# A helical minibinder against a primase C-terminal 1 domain-containing protein

A phenylalanine lay at the heart of the site on this primase C-terminal 1 domain-containing protein, part of an aromatic surface bordered by lysines and arginines. An 89-residue minibinder met that surface mainly with its third and fifth helices. All structures and binding outcomes described here were computed, not measured.

Target sequence: MQRGGEGRLMFDDRPDFRPNLTPREIFQLGSFGGTYWRPIYSSVLSMELSDQHLEFEEWWEGIPSSFLTSEVYDKSVNRFGVKSGTSLEMWESKGWISSEDPYGWVQWYCRFFSGRRGPDDDRQIKRWKSFAGERGRFRSQLIKKVIAREAGFDDDSVSPVIRQSLQHWGYRLTESDFDKAALRLWEKSF

Starting binder: MKKELTKEEIEELAEKLKKLLEKLAKKHNNEKLIKLVDILLKEVDKVGGQDDFQEVMFGFMEVIVSGEDLFEFFDDDFVDEMVDIADKL

Each variant was made from the current lead, initially the starting binder, and compared with it. Swaps always refer to binder residues.

## Helices 3 and 5 across the aromatic surface

The first variant combined D80->L and D87->G. D80 had grazed target Q141, while D87 had formed a salt bridge with K145 and a hydrogen bond to S159. The pair was predicted to weaken binding greatly, and no reliable pose emerged. Glycine can make neither side-chain bond and tends to loosen helices, though leucine may have contributed too.

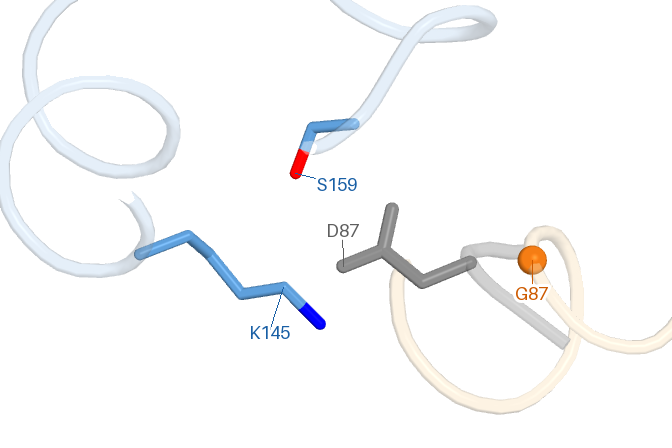
D87->G beside target K145 and S159, with the old side chain gray, the new one orange and target residues blue. Each close-up shows one of several predicted models, with close polar atoms joined by dashes; only those that persist from model to model count as bonds in the text.

F58->E, M61->I, E62->L and V65->P altered helix 3. F58 had rested on target S84, G85, S165 and H168, M61 on F131, F138 and I162, E62 on W169, and V65 on S130, F131 and W169. This variant lost much of its predicted affinity. E58 hydrogen-bonded to S165 but left H168, I61 kept only F138, L62 made glancing contacts, and P65 kept only F131. Thinner packing and a helix-breaking proline were plausible causes.

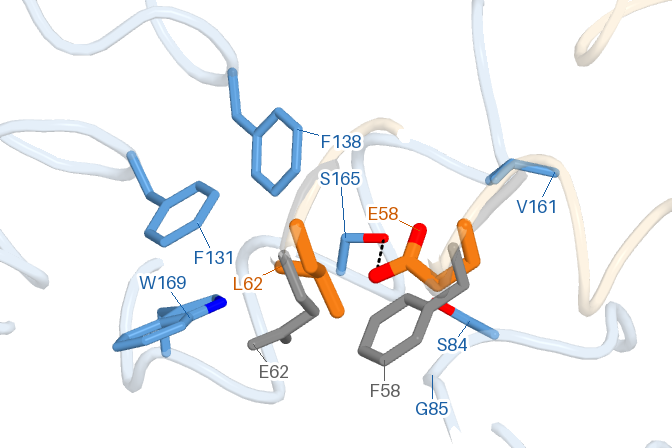
F58->E and E62->L near target S84, G85, S165 and W169.

E62->Q and I64->M replaced a hydrogen-bond partner of target W169 and a residue skimming F138. So edited, the binder was expected to bind less strongly. Q62 packed against L88 and W169 without that bond, and M64 reached F138. The missing bond, or packing lost at target K75 and V82, may have outweighed the gains.

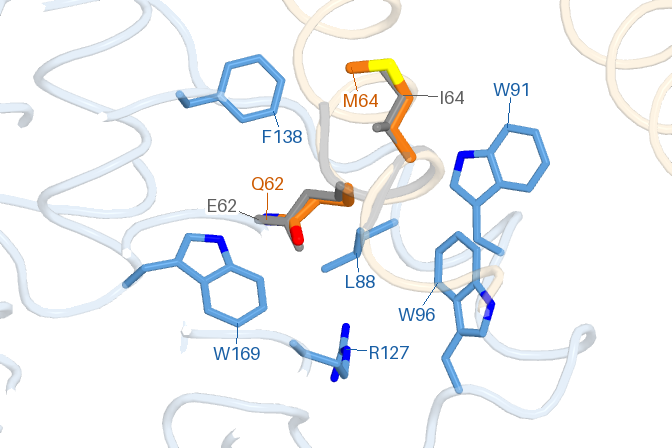
E62->Q and I64->M with target L88, F138 and W169.

K2->L, E62->K, V79->P and V83->M came next. K2 had brushed target V82, E62 had bonded to W169, and both valines had lain against F138 and Q141. Against the current lead, the variant was modelled as far weaker, with no dependable pose. Proline in helix 5 and a charge reversal near basic target residues were both suspects.

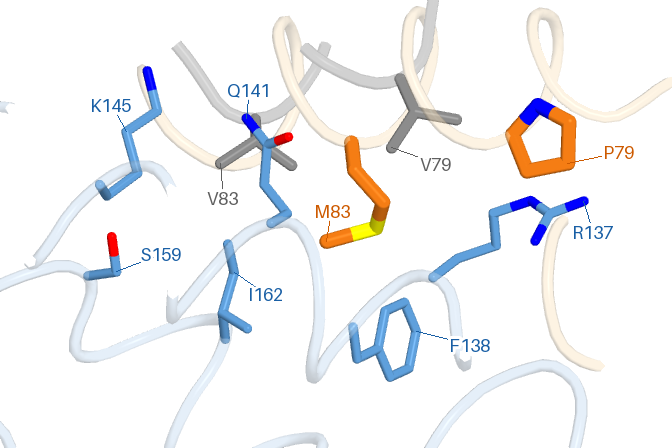
V83->M and V79->P with target R137, F138, Q141 and I162.

E62->I and V83->Q changed the W169 partner and a valine nestled among target F138, Q141, K145 and I162. Introducing them sharply lowered predicted binding and left the pose unresolved. Isoleucine cannot make glutamate's hydrogen bond, and glutamine may suit that largely nonpolar recess poorly.

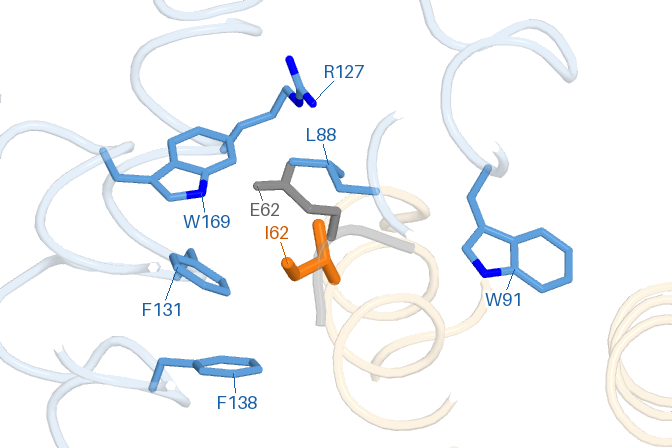
E62->I near target W91, R127 and W169.

Q54->W alone replaced a residue that touched target V82 and hydrogen-bonded to the K83 backbone. The calculations marked it as probably a much worse binder. W54 packed against K83 and V161, but the bond vanished, as did binder D51's salt bridge with K75. The bulky ring may have displaced this end of the helix.

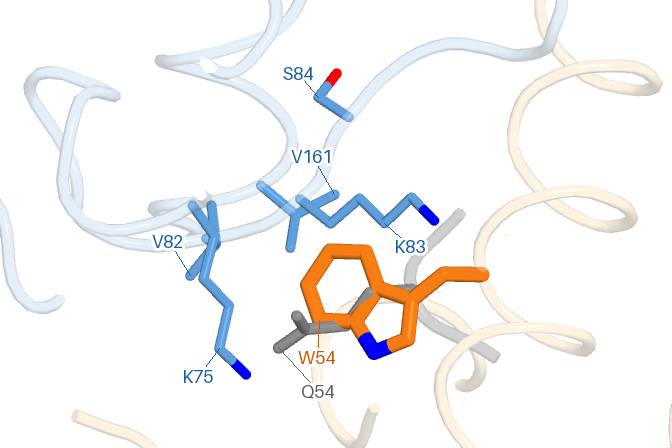
Q54->W among target K75, V82, K83 and V161.

M61->A, S66->T, M82->L and D84->Q were combined. Both methionines had touched target F138, S66 had lain on W96 and bonded to R127, and D84 had paired with K145. Computation predicted greatly weakened binding. A61 retained only F138, T66 packed against R127, F131 and W169 without the bond, and L82 and Q84 had no lasting contacts. The losses probably accumulated.

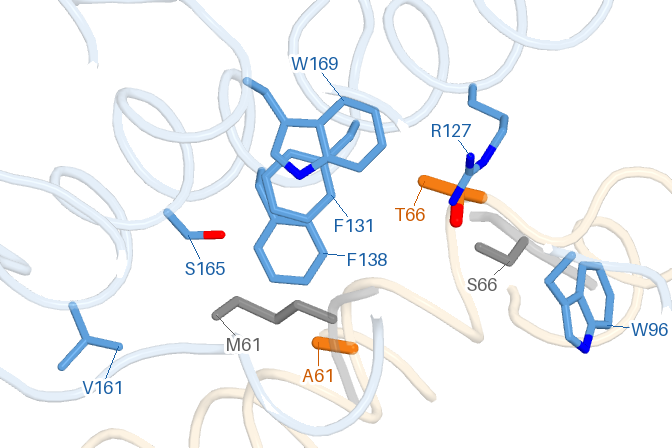
M61->A and S66->T with target W96, R127, F131 and F138.

E55->S, F58->M, M61->I and F71->E removed a salt bridge with target K83, the central packing residues of helix 3, and a ring lying on S130 and R137. The variant's modelled affinity fell steeply. S55 bonded to the G85 backbone, M58 shifted toward F138, V161 and I162, I61 touched only F138, and E71 scarcely met R137. Losing both aromatic rings may have mattered.

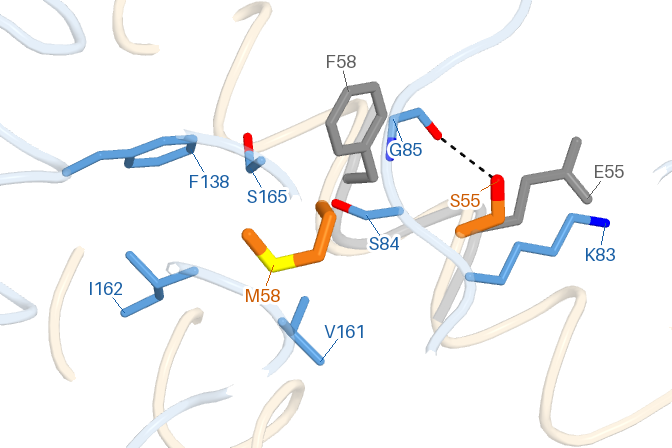
F58->M and E55->S near target K83, G85, F138 and I162.

F58->Y, F74->M, D76->S and D87->E followed. F58 had covered target S165 and H168, F74's backbone and D76's carboxylate had held R137, and D87 had engaged K145 and S159. With these swaps, the binder was expected to bind far less strongly. No credible pose was found, leaving the cause open.

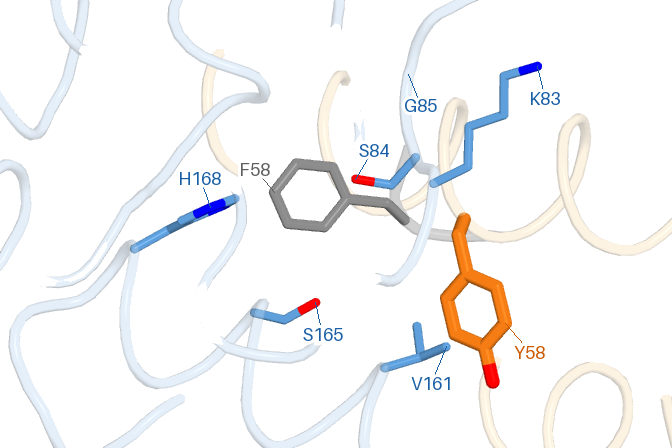
F58->Y near target S84, G85, S165 and H168.

## The surfaces around W91 and R137

G59->I added a side chain where glycine had only brushed target W91. Compared with the current lead, this variant was predicted to bind tighter, and it took over. I59 packed against W91, although binder M61 lost touch with I162. Isoleucine probably filled vacant space beside the indole ring.

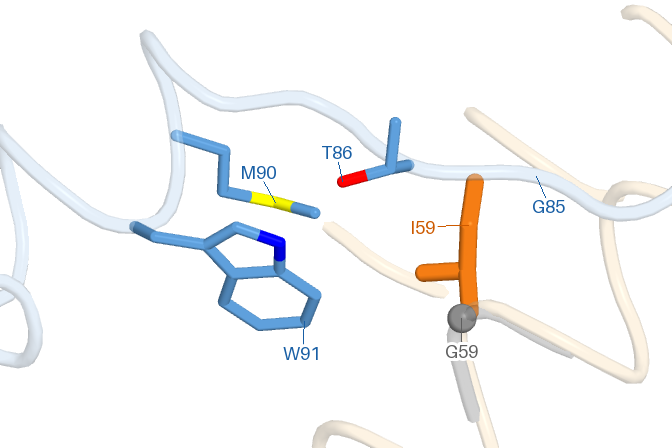
G59->I beside target G85, M90 and W91.

K2->R, F71->Y, V79->I and D80->S were added together. K2 had sat near the like-charged target K75, F71 on S130 and R137, and V79 on R137 and Q141, while D80 had hydrogen-bonded to Q141. Introducing them raised predicted binding, and all were carried forward. Y71 kept its packing and added hydrogen bonds to R137 and the S130 backbone, and I79 lay on F138 and Q141. R2 remained near K75, and S80 gave up its bond. The tyrosine hydroxyl and larger isoleucine plausibly helped, but neither was isolated.

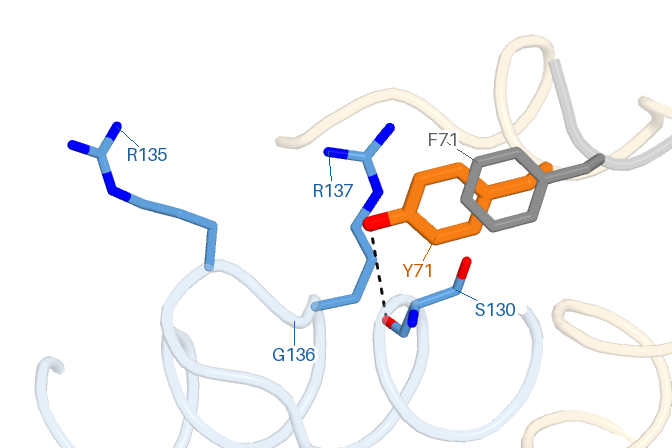
F71->Y with target S130 and R137.

F74->I and V83->L changed the loop residue whose backbone bonded to target R137 and the valine among F138, Q141, K145 and I162. The computed verdict was probably a much poorer binder. I74 preserved the bond, L83 lost K145, and binder V63 left W91. Either swap might have shifted the binder's seating.

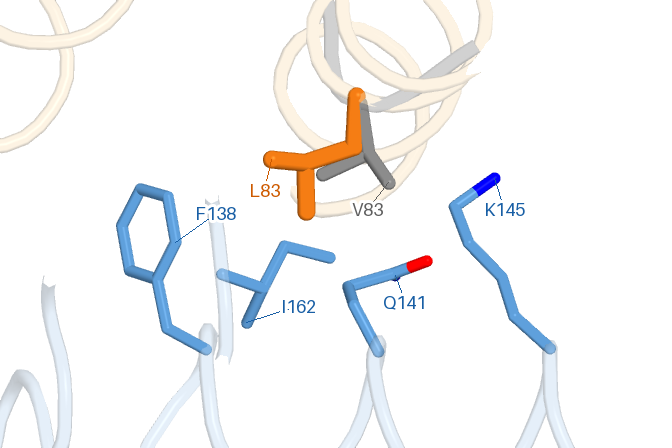
V83->L among target F138, Q141, K145 and I162.

F74->L changed that loop residue alone, whose only target contact had been the backbone bond. It was predicted to weaken binding severely. The bond survived, so local contacts offered no explanation, but distant ones with target K75, K83 and K94 disappeared. The phenyl ring may have supported the binder's own fold.

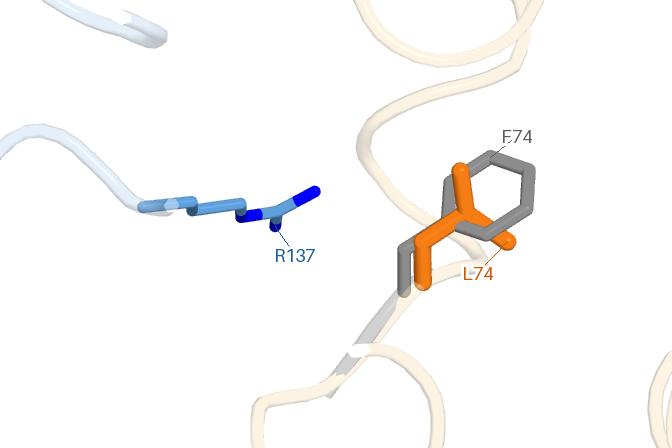
F74->L beside target R137.

## Helix 3 and its flanks

M61->V shortened a side chain then touching target F131, F138 and S165. The variant gave up much of its computed affinity. V61 reached only F138, as isoleucine and alanine had, and binder D51 lost its salt bridge with K75 while polar contacts formed elsewhere. Methionine's long, flexible chain seemed necessary to span both rings.

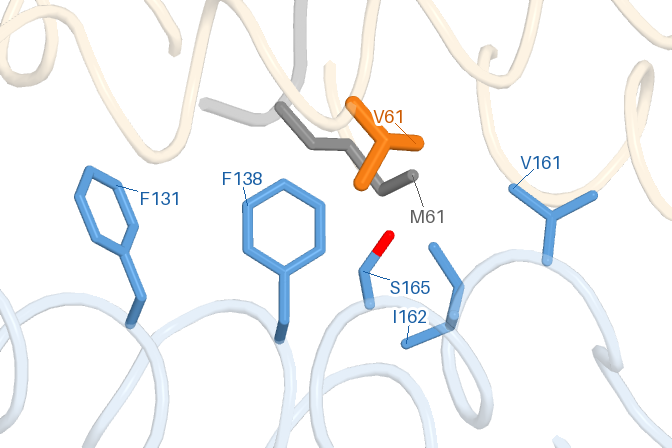
M61->V with target F131, F138 and S165.

G67->A and S80->Q replaced a loop glycine without lasting contacts and a serine grazing target Q141 and K145. The edited binder was expected to bind more strongly and became the current lead. A67 packed against W96, and neighbouring S66 gained hydrogen bonds to W91, W96 and R127, although Y71 lost its bond to S130. Q80 merely skimmed Q141. Alanine may have settled the loop, though it was never tried alone.

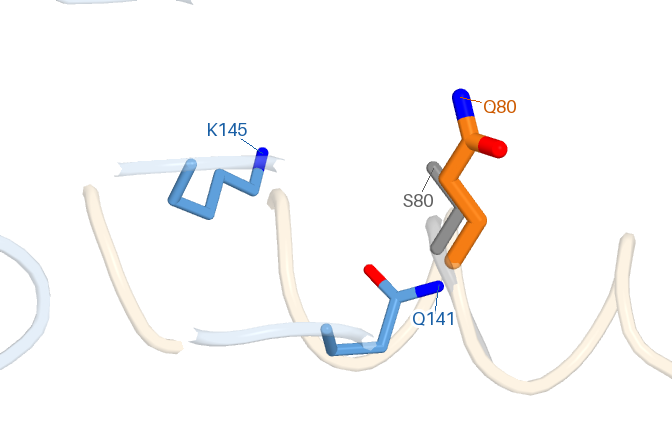
S80->Q near target Q141 and K145.

E68->D shortened an acid paired with target R123. Variant and current lead were predicted to bind about equally, and E68 stayed. D68 paired with K126 instead, suggesting that this basic patch accepted either length.

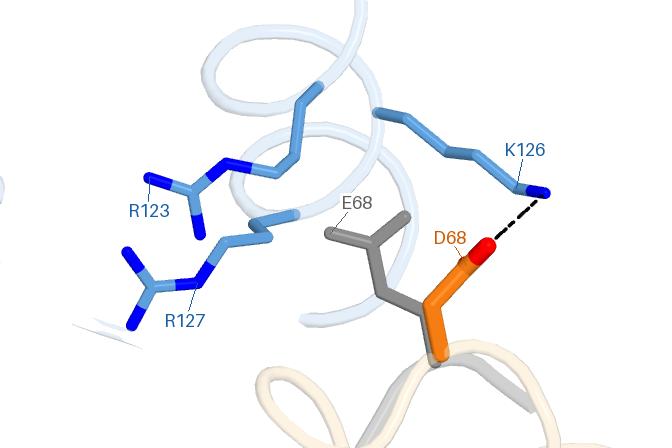
E68->D near target R123, K126 and R127.

E55->V replaced a residue that packed against target K83 and G85 and held K83 through a salt bridge and a backbone hydrogen bond. Introducing it left predicted binding essentially intact, and the swap was not kept. V55 retained the packing without either bond, so those bonds apparently added little net benefit.

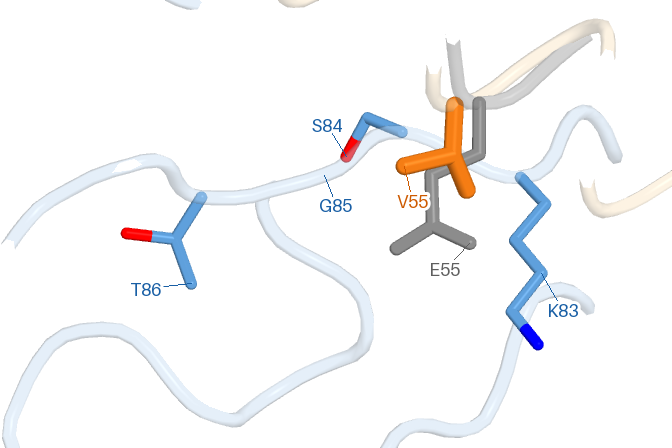
E55->V beside target K83 and G85.

G48->K and Q54->E changed a glycine lacking stable contacts and the glutamine that touched target V82 and V161 and bonded to the K83 backbone. Modelling indicated a probably far worse binder, without a trustworthy pose. Glutamate lacks the amide donor for a backbone carbonyl, but replacing the glycine could also have strained its loop.

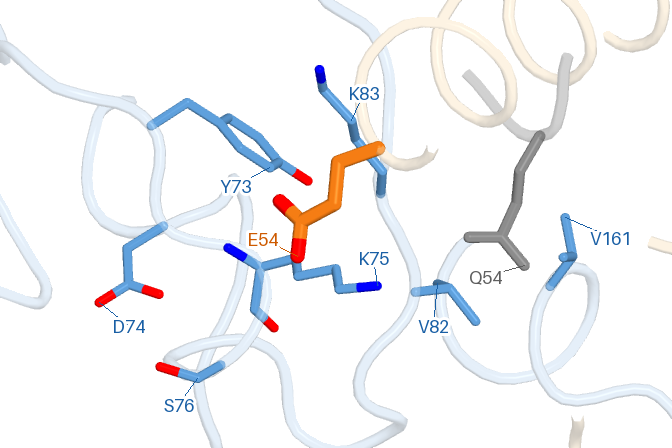
Q54->E, laid onto the earlier design's pose, near target K75, V82, K83 and V161.

## What the site asked of a binder

The best design carried K2->R, G59->I, G67->A, F71->Y, V79->I and D80->Q. It had a confidently modelled interface and was predicted to bind far better than the start.

Final binder: MRKELTKEEIEELAEKLKKLLEKLAKKHNNEKLIKLVDILLKEVDKVGGQDDFQEVMFIFMEVIVSAEDLYEFFDDDFIQEMVDIADKL

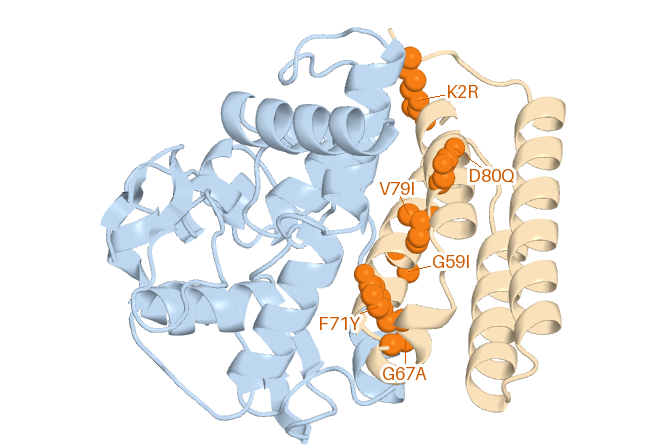
The final complex, with the target pale blue, the binder pale orange and side chains that differ from the start as orange spheres.

The predictions favored a nonpolar centre, with binder M61 spanning target F131 and F138, I59 against W91, and Q54 bonding to the K83 backbone alongside. Phenylalanine was preferred at binder position 74, perhaps for structural reasons. Evidence from combined swaps also supported F58 over S165 and H168, I79 and V83 against F138, A67 on W96, and Y71 at R137.

Around the rim, the best models placed acids opposite basic target residues: D51 at K75, E68 at R123, and D84 and D87 at K145. Position 68 accepted either acid, and position 55 tolerated valine. Every variant that replaced E62 fared worse, though always with other swaps. The predictions argued against shortening M61, putting tryptophan at 54, exchanging F74 for an aliphatic residue and, less directly, placing proline in the contact helices.